Reshaping a minibinder against a Corynebacterium transcriptional regulator

The starting design is a 69-residue helical minibinder that rests its second and third helices against a transcriptional regulator from Corynebacterium, or possibly one domain of that protein. All structures and binding changes here come from computer prediction, not laboratory measurement.

Target sequence: MPFGLRKCYAIPGSLDELRGPFDGMILLPQSIHWAKKGGSTVDLSTPGGRSIAYGAALGEGTLEQVCAIVNRDHLLGDWVAIPKSIRMTALWESRFDELERTLTDQQCAYYASFPNEF

Starting design: SIREIKKRAKELLDKINDPKYKDYKQYLLEGLENEDADDKIVLRRVKYFLESQGILDEEFMKEVYKVLQ

A model of the two together, with the target as the first chain:
Amino acid sequence: MPFGLRKCYAIPGSLDELRGPFDGMILLPQSIHWAKKGGSTVDLSTPGGRSIAYGAALGEGTLEQVCAIVNRDHLLGDWVAIPKSIRMTALWESRFDELERTLTDQQCAYYASFPNEF
Amino acid sequence: SIREIKKRAKELLDKINDPKYKDYKQYLLEGLENEDADDKIVLRRVKYFLESQGILDEEFMKEVYKVLQ
């Protein structure tokens, strides 16, 4: 069995906790973004901006950051397009029936247990 | 080496030309060039993106895996 630090994704108890802005400019803090010193400003009105913001928040964010950045309705619409790991996909899809399913139940169980997902 | 892995990352990203991902691709390219960036975070995000786009270069994924351990 592989061993080492496993990436711990913050996942809310309910999609209703996702209360990020529907549109507008936001500043991604340095802790979840890497591309620019002091953070990066993204436009949530565009699919490109949302992919950057949601990819960063889902992949690196605390629960507070995820819930403050990600908008519920946009997550549902953008789900398939957001760049994300297979393990992250498995964890979210297994928990939330509202999300468009891209993995089977067997894949969800397998990838959610996979310890080498970084 | 990290420099060689980053060079390969850029080559693989260059295969993705879907206009839908133009901004995301540029975002990752900027991260690969940023000396103040956390290289593990950058490479993890590149790995996720390449996987999501079906680009499964075994050598690259193996080298990134070593870095991320």

Residues below are the binder's unless marked as the target's. Tyr27, Ala37, Ile41 and Val42 gather around target Trp34, while Tyr24 lies against target Ser51, Ile52 and Pro83. Arg44 forms a salt bridge with target Glu60, Arg45 touches target Ala56, and Tyr48 hydrogen-bonds to target Tyr9. In helix 4, Tyr65 and Leu68 meet target Phe118.

Each step applies script-chosen replacements to the working design, the best so far, and is judged against it.

Q: Step 1 makes p.Tyr24Leu in helix 2 and p.Arg45Leu in helix 3. What happens?

A: Computed binding goes down sharply. The binder can no longer be placed reliably, so its new contacts are unknown. Leucine has neither the broad ring that Tyr24 lays against the target nor the reach and charge of Arg45, and either loss could matter.

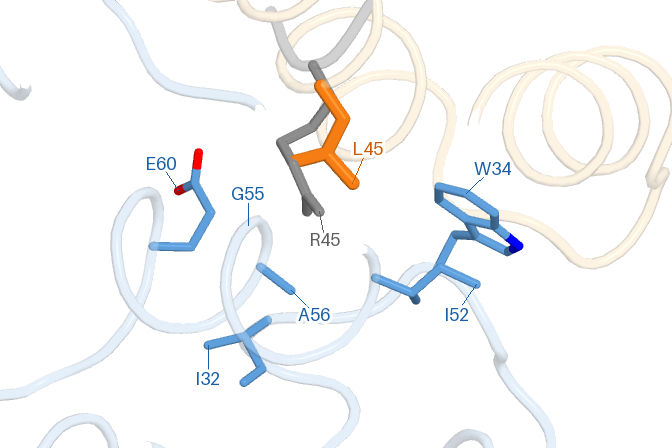
Position 45 in p.Arg45Leu, with the old side chain gray, the new one orange, and target residues including Ala56 and Glu60 blue. Each close-up shows one of several predicted models, with close polar atoms joined by dashes; the text follows the consensus of the predictions, so the two can differ.

Q: How does step 2 fare, with p.Val42Ala, p.Arg45Glu and p.Leu68Met?

A: It is predicted to be strongly deleterious, with no trustworthy pose. Alanine offers target Trp34 less surface than valine, and glutamate at 45 may repel nearby target Glu60. These effects cannot be separated from that of methionine in helix 4.

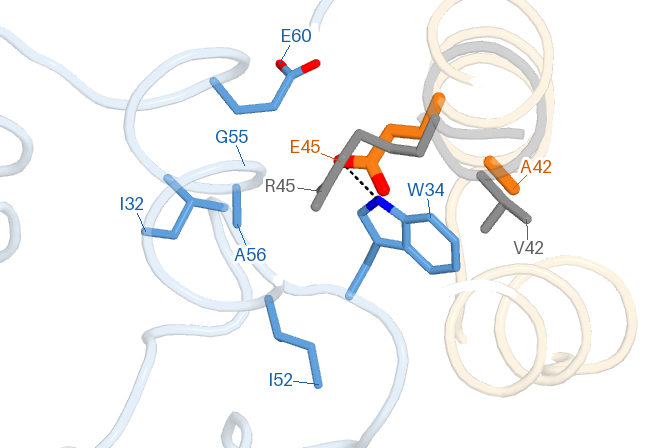
The p.Arg45Glu and p.Val42Ala sites with target Trp34, Ala56 and Glu60.

Q: Step 3 combines p.Asp23Ser in helix 2 with p.Arg44His and p.Arg45Phe. What follows?

A: Predicted affinity falls steeply, and the placement is uncertain. Asp23 only grazes the target, whereas the other replacements strip two positive charges from helix 3, including the partner of target Glu60. Each loss so far involves removing Arg45, which suggests, without proving, that it matters.

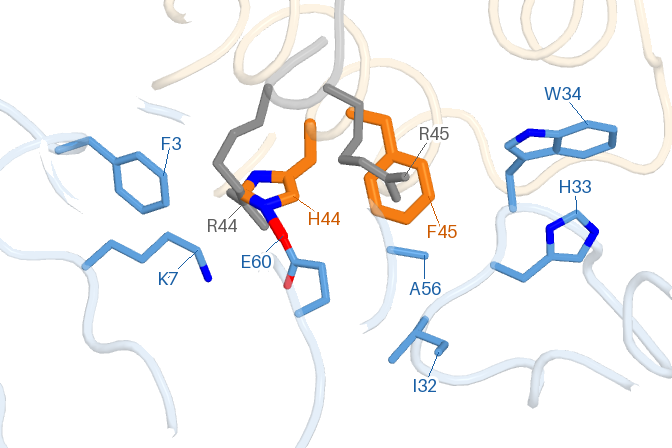
Target Trp34, Ala56 and Glu60 beside p.Arg45Phe and p.Arg44His.

Q: What do p.Val42Asp, p.Arg44His and p.Tyr48Asp, all in helix 3, do in step 4?

A: The variant is predicted to bind worse, and its pose is unresolved. Aspartate is a poor chemical match for the ring of target Trp34 and may be too short at 48 to reach target Tyr9. Histidine is unlikely to preserve the salt bridge at 44.

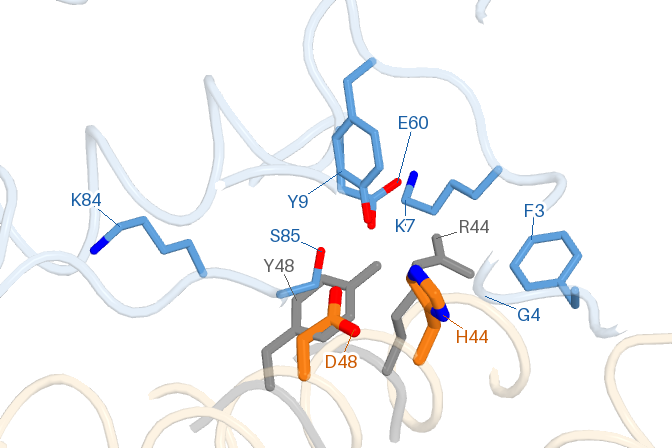
The p.Tyr48Asp and p.Arg44His sites with target Tyr9, Glu60 and Ser85.

Q: Step 5 pairs p.Glu30Lys in helix 2 with p.Val42Leu. What is the result?

A: Predicted affinity rises greatly, and this becomes the working design. Lys30 lies against target Trp34, which glutamate only brushed, and Leu42 keeps valine's contact with a larger hydrophobic side chain. Asp38 also settles against that tryptophan. A snugger enclosure of the ring is a plausible cause, though neither replacement is tested alone.

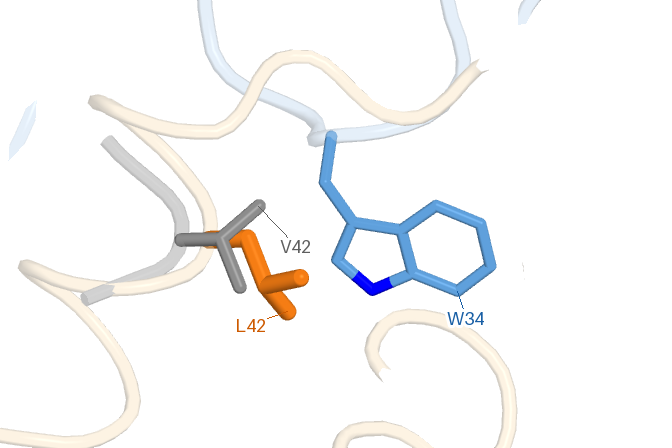
The p.Val42Leu site beside target Trp34.

Q: What comes of step 6, with p.Asp38Thr in the loop before helix 3, plus p.Tyr65Phe and p.Leu68Gln?

A: It comes out far behind in the prediction. Thr38 still hydrogen-bonds to the backbone of target Trp34 but lacks aspartate's contact with target Lys36, whose charge suits an acid. Tyr21 and Tyr27 lose hydrogen bonds too. Phe65 and Gln68 reach target Phe3 from positions that by now had no steady contact, apparently without compensating.

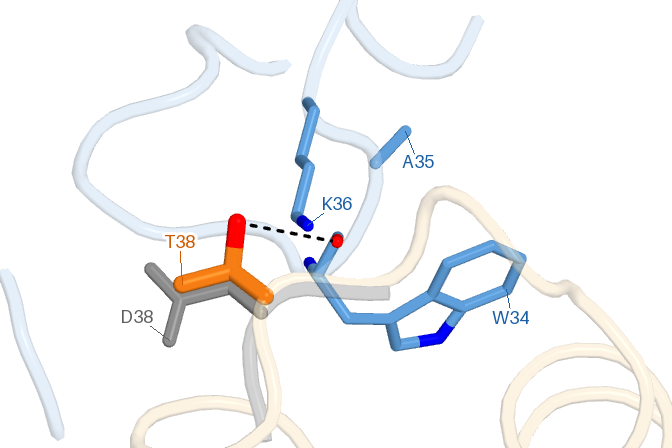
Target Trp34, Ala35 and Lys36 around p.Asp38Thr.

Q: Step 7 introduces p.Glu4Lys in helix 1 and p.Tyr48Glu. How does it compare?

A: The pair is predicted to be neutral and is not kept. Position 4 stays clear of the target. Glu48, like tyrosine, hydrogen-bonds to target Tyr9 and touches target Ser85, so the ring appears dispensable.

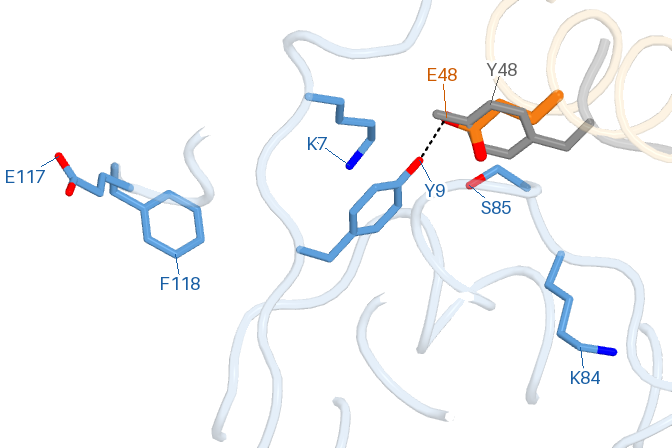
The p.Tyr48Glu site with target Tyr9, Lys84 and Ser85.

Q: What about step 8, with p.Val67Ala and p.Gln69Leu at the binder's C-terminal end?

A: Computed binding holds level, and the working design stays. Neither original residue has a lasting target contact. Ala67 gains none and Leu69 merely skims target Pro2, so little changes at the interface.

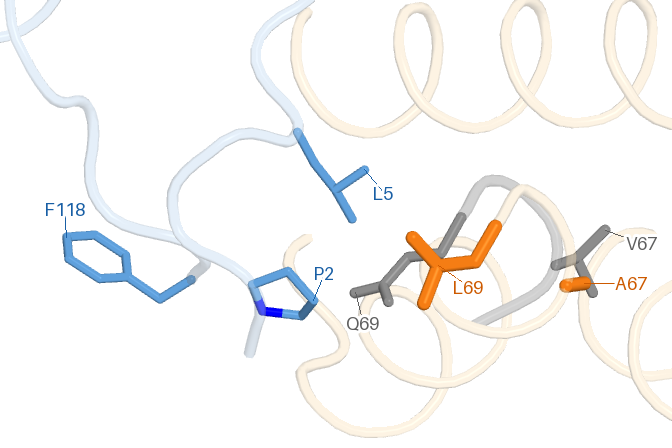
Target Pro2, Leu5 and Phe118 shown with p.Gln69Leu and p.Val67Ala.

Q: Step 9 brings p.Lys30Val and p.Gly31His to helix 2, along with p.Gln69Glu. What is the effect?

A: The variant is predicted to bind much worse and has no dependable pose. Valine lacks the long chain that Lys30 rests against target Trp34. Histidine adds bulk where Gly31 just meets that residue, possibly crowding it.

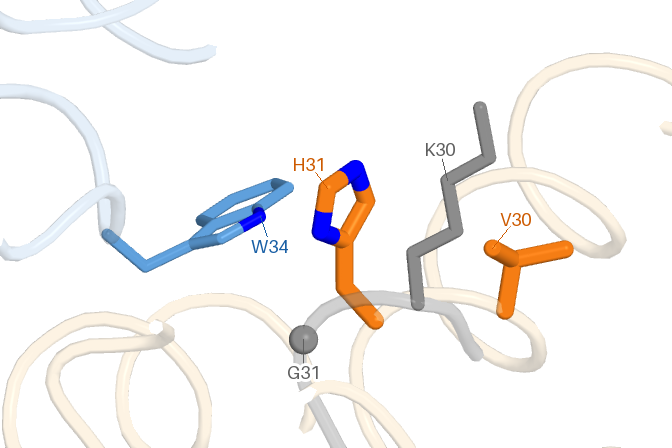
The p.Gly31His and p.Lys30Val sites beside target Trp34.

Q: How do the loop replacement p.Asn17Lys, p.Tyr48Glu and p.Tyr65Asp perform in step 10?

A: Predicted affinity is essentially unchanged, and none is adopted. Glu48 keeps the bond to target Tyr9 and gains a salt bridge with target Lys7, but also approaches the like charge of target Glu60, so the effects may cancel. Lys17 remains off the interface, and Asp65 only brushes target Phe3.

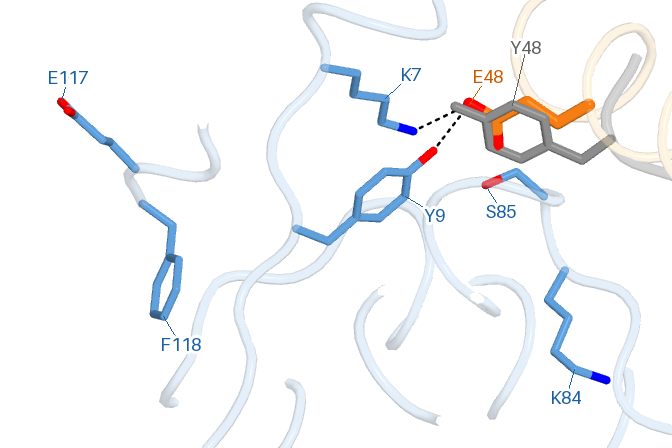
Target Lys7, Tyr9 and Ser85 around p.Tyr48Glu.

Q: Step 11 tries p.Tyr21Arg in the loop before helix 2, p.Ile41Leu and p.Gln69Glu. Where does it land?

A: It comes out about even in the prediction and is set aside. Leu41 reproduces isoleucine's contacts with target Ile32, His33, Trp34 and Glu60. Arg21 still touches target Ala81, though without tyrosine's hydrogen bond. Glu69 is tolerated here, which points toward positions 30 and 31 for the loss in step 9.

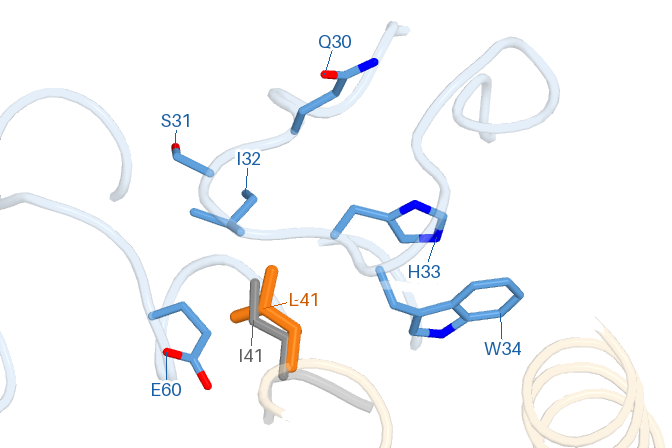
The p.Ile41Leu site with target Ile32, His33, Trp34 and Glu60.

Q: What happens in step 12, with p.Gly31Tyr and the loop replacement p.Ala37Asp?

A: Computed binding drops a long way. Both positions go from glancing to fuller contact with target Trp34, and Tyr31 also reaches target Ala35. However, Tyr21 and Tyr27 lose hydrogen bonds. The added bulk may shift the target's loop out of its preferred fit.

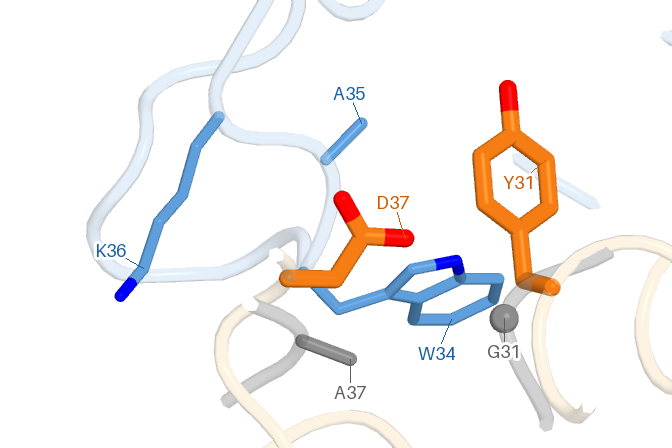
Target Trp34, Ala35 and Lys36 beside p.Ala37Asp and p.Gly31Tyr.

Q: Step 13 combines the loop replacement p.Lys20Gln, p.Tyr48Glu and, in helix 4, p.Glu63Ala. How does it do?

A: The set is predicted to be beneficial and enters the working design. Its own contacts do not explain why: Gln20 skims target Ala81 as lysine did, Glu48 retains tyrosine's partners, and position 63 stays off the target. Elsewhere, Lys47 gains a hydrogen bond to the backbone of target Phe3, and Lys62 touches that residue. Glu48 appeared in two neutral steps, so it cannot simply take the credit.

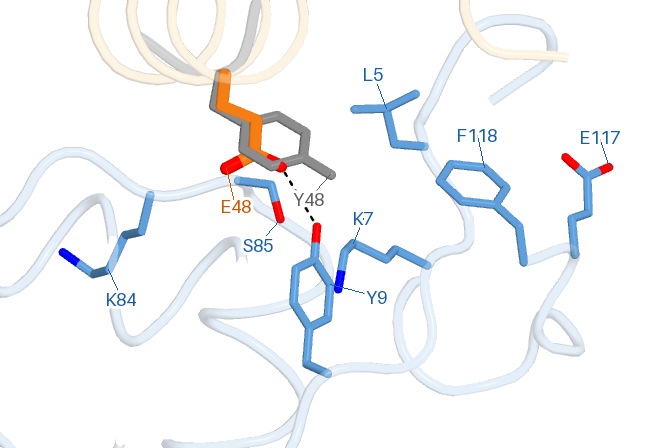
The p.Tyr48Glu site with target Lys7, Tyr9 and Ser85.

Q: What do p.Gly54Asn and p.Leu56Phe, between helices 3 and 4, do in step 14?

A: They are predicted to be neutral and are not retained. Position 54 remains out of contact. Phe56 gains a hydrophobic contact with target Ile86, but Lys47 loses its bond to target Phe3, perhaps an even trade.

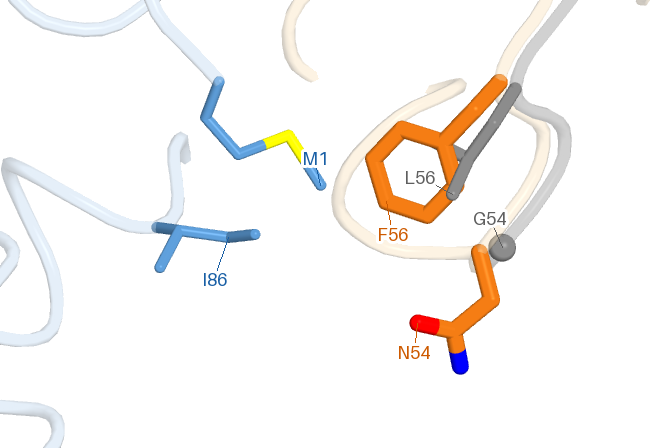
Target Met1 and Ile86 shown with p.Leu56Phe and p.Gly54Asn.

Q: Step 15 makes p.Arg44Tyr, p.Lys47Tyr and p.Leu68Tyr. What is the outcome?

A: Computed binding goes up, and all three are carried forward. Tyr44 gives up the salt bridge with target Glu60 and lies against target Phe3 and Lys7. Tyr68 trades target Leu5 for those same residues and hydrogen-bonds to target Glu60. Tyr47 loses lysine's contacts, while Glu51 gains a bond to the backbone of target Ile86. Tyrosine plausibly suits this mixed patch by offering both a ring and a hydroxyl.

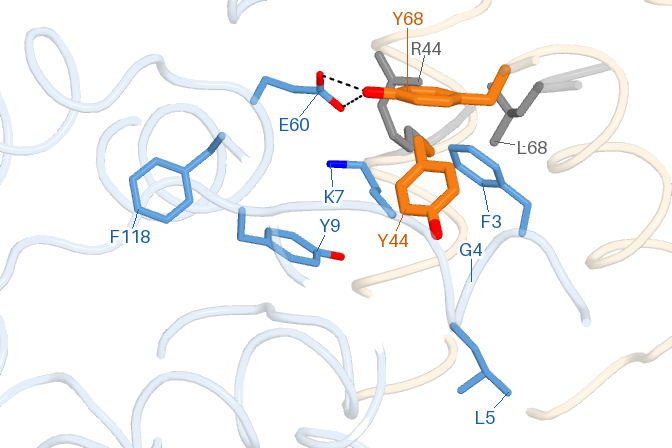
The p.Arg44Tyr and p.Leu68Tyr sites with target Phe3, Lys7 and Glu60.

Q: How does step 16 fare, with p.Leu13Ile in helix 1, p.Tyr44Arg and p.Tyr65Asp?

A: Predicted affinity stays about the same, so the working design stands. Arg44 recovers its salt bridge but sits near the positive target Lys7, and Tyr68 loses its hydrogen bond. Asp65 keeps tyrosine's contacts with target Pro2 and Phe3 and adds a salt bridge with target Arg6, possibly offsetting this. Position 13 makes no contact.

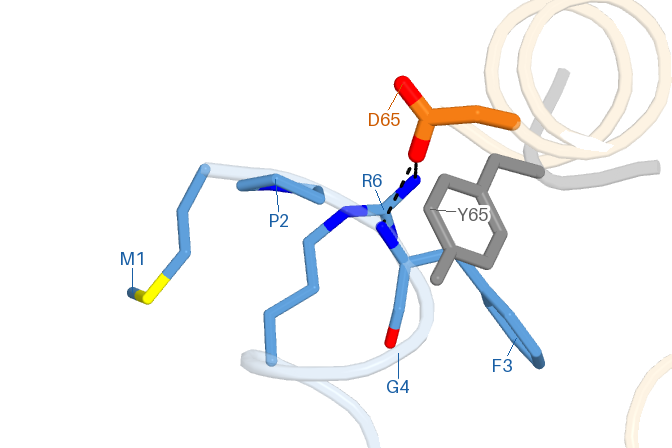
Target Pro2, Phe3 and Arg6 around p.Tyr65Asp.

Q: Step 17 applies p.Gly31Ala, the loop replacement p.Asp36Glu and p.Leu42Asp. What results?

A: The combination is predicted to be severely deleterious. Glu36 gains a salt bridge with target Lys37, but Asp42 puts a charge against target Trp34 in place of a hydrophobic group. Ala31 presses on target Trp34 and Ala35, and Tyr27 loses its bond to target His33. Crowding at 31 and polarity at 42 are both plausible causes.

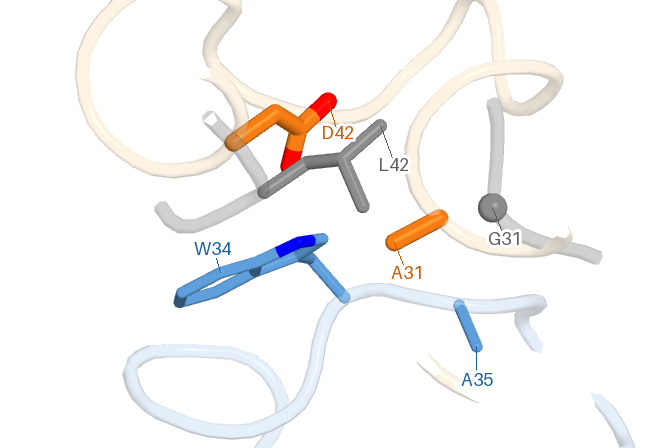
The p.Gly31Ala and p.Leu42Asp sites with target Trp34 and Ala35.

Q: What follows from p.Tyr44Arg with p.Glu59Asp, in helix 4, in step 18?

A: The variant comes out behind in the prediction. Position 59 touches nothing on the target. Arg44 again pairs with target Glu60 near the like charge of target Lys7, and Tyr68 again loses its bond to target Glu60. Arginine may displace Tyr68, this time without Asp65 to compensate.

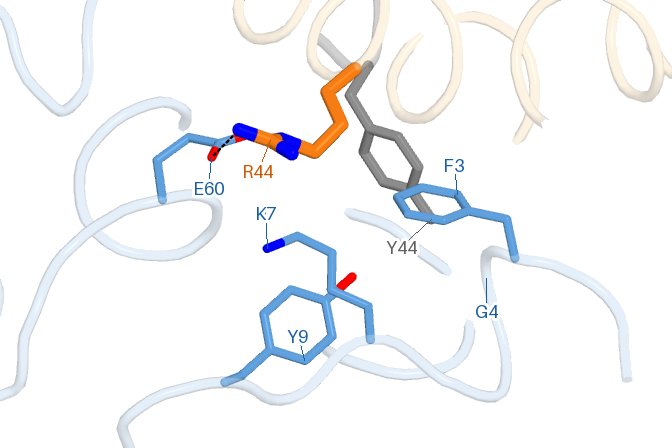
Target Phe3, Lys7 and Glu60 around p.Tyr44Arg.

The overall best is the working design from step 15, predicted to bind far better than the start and with a confidently modelled interface. It carries p.Lys20Gln, p.Glu30Lys, p.Val42Leu, p.Arg44Tyr, p.Lys47Tyr, p.Tyr48Glu, p.Glu63Ala and p.Leu68Tyr.

Final design: SIREIKKRAKELLDKINDPQYKDYKQYLLKGLENEDADDKILLYRVYEFLESQGILDEEFMKAVYKVYQ

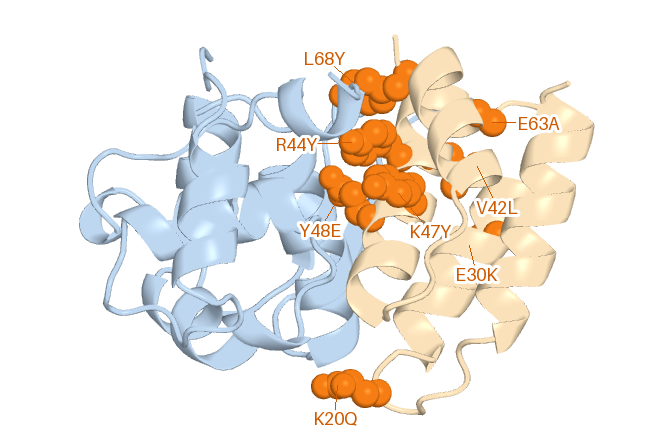
The whole final complex, with the target pale blue, the binder pale orange, and side chains that differ from the start as orange spheres.

Above all, the predictions favor a close fit around target Trp34: aromatic Tyr27, long Lys30, isoleucine or leucine at 41, hydrophobic Leu42, and Asp38 bonding backbone to backbone. Tyr24 and Phe49 cover target Pro83, and Arg45 ends up paired with target Glu60. Position 48 accepts tyrosine or glutamate, both able to hydrogen-bond to target Tyr9. Tyrosines at 44 and 68 are favored together at the patch formed by target Phe3, Lys7 and Glu60.

The predictions disfavor any side chain tried in place of Gly31, alanine or aspartate at 42, and removal of Arg45, although each is seen only alongside other replacements. Extra contacts or salt bridges are no guarantee of better computed binding, especially when they come with a disturbed fit around target Trp34.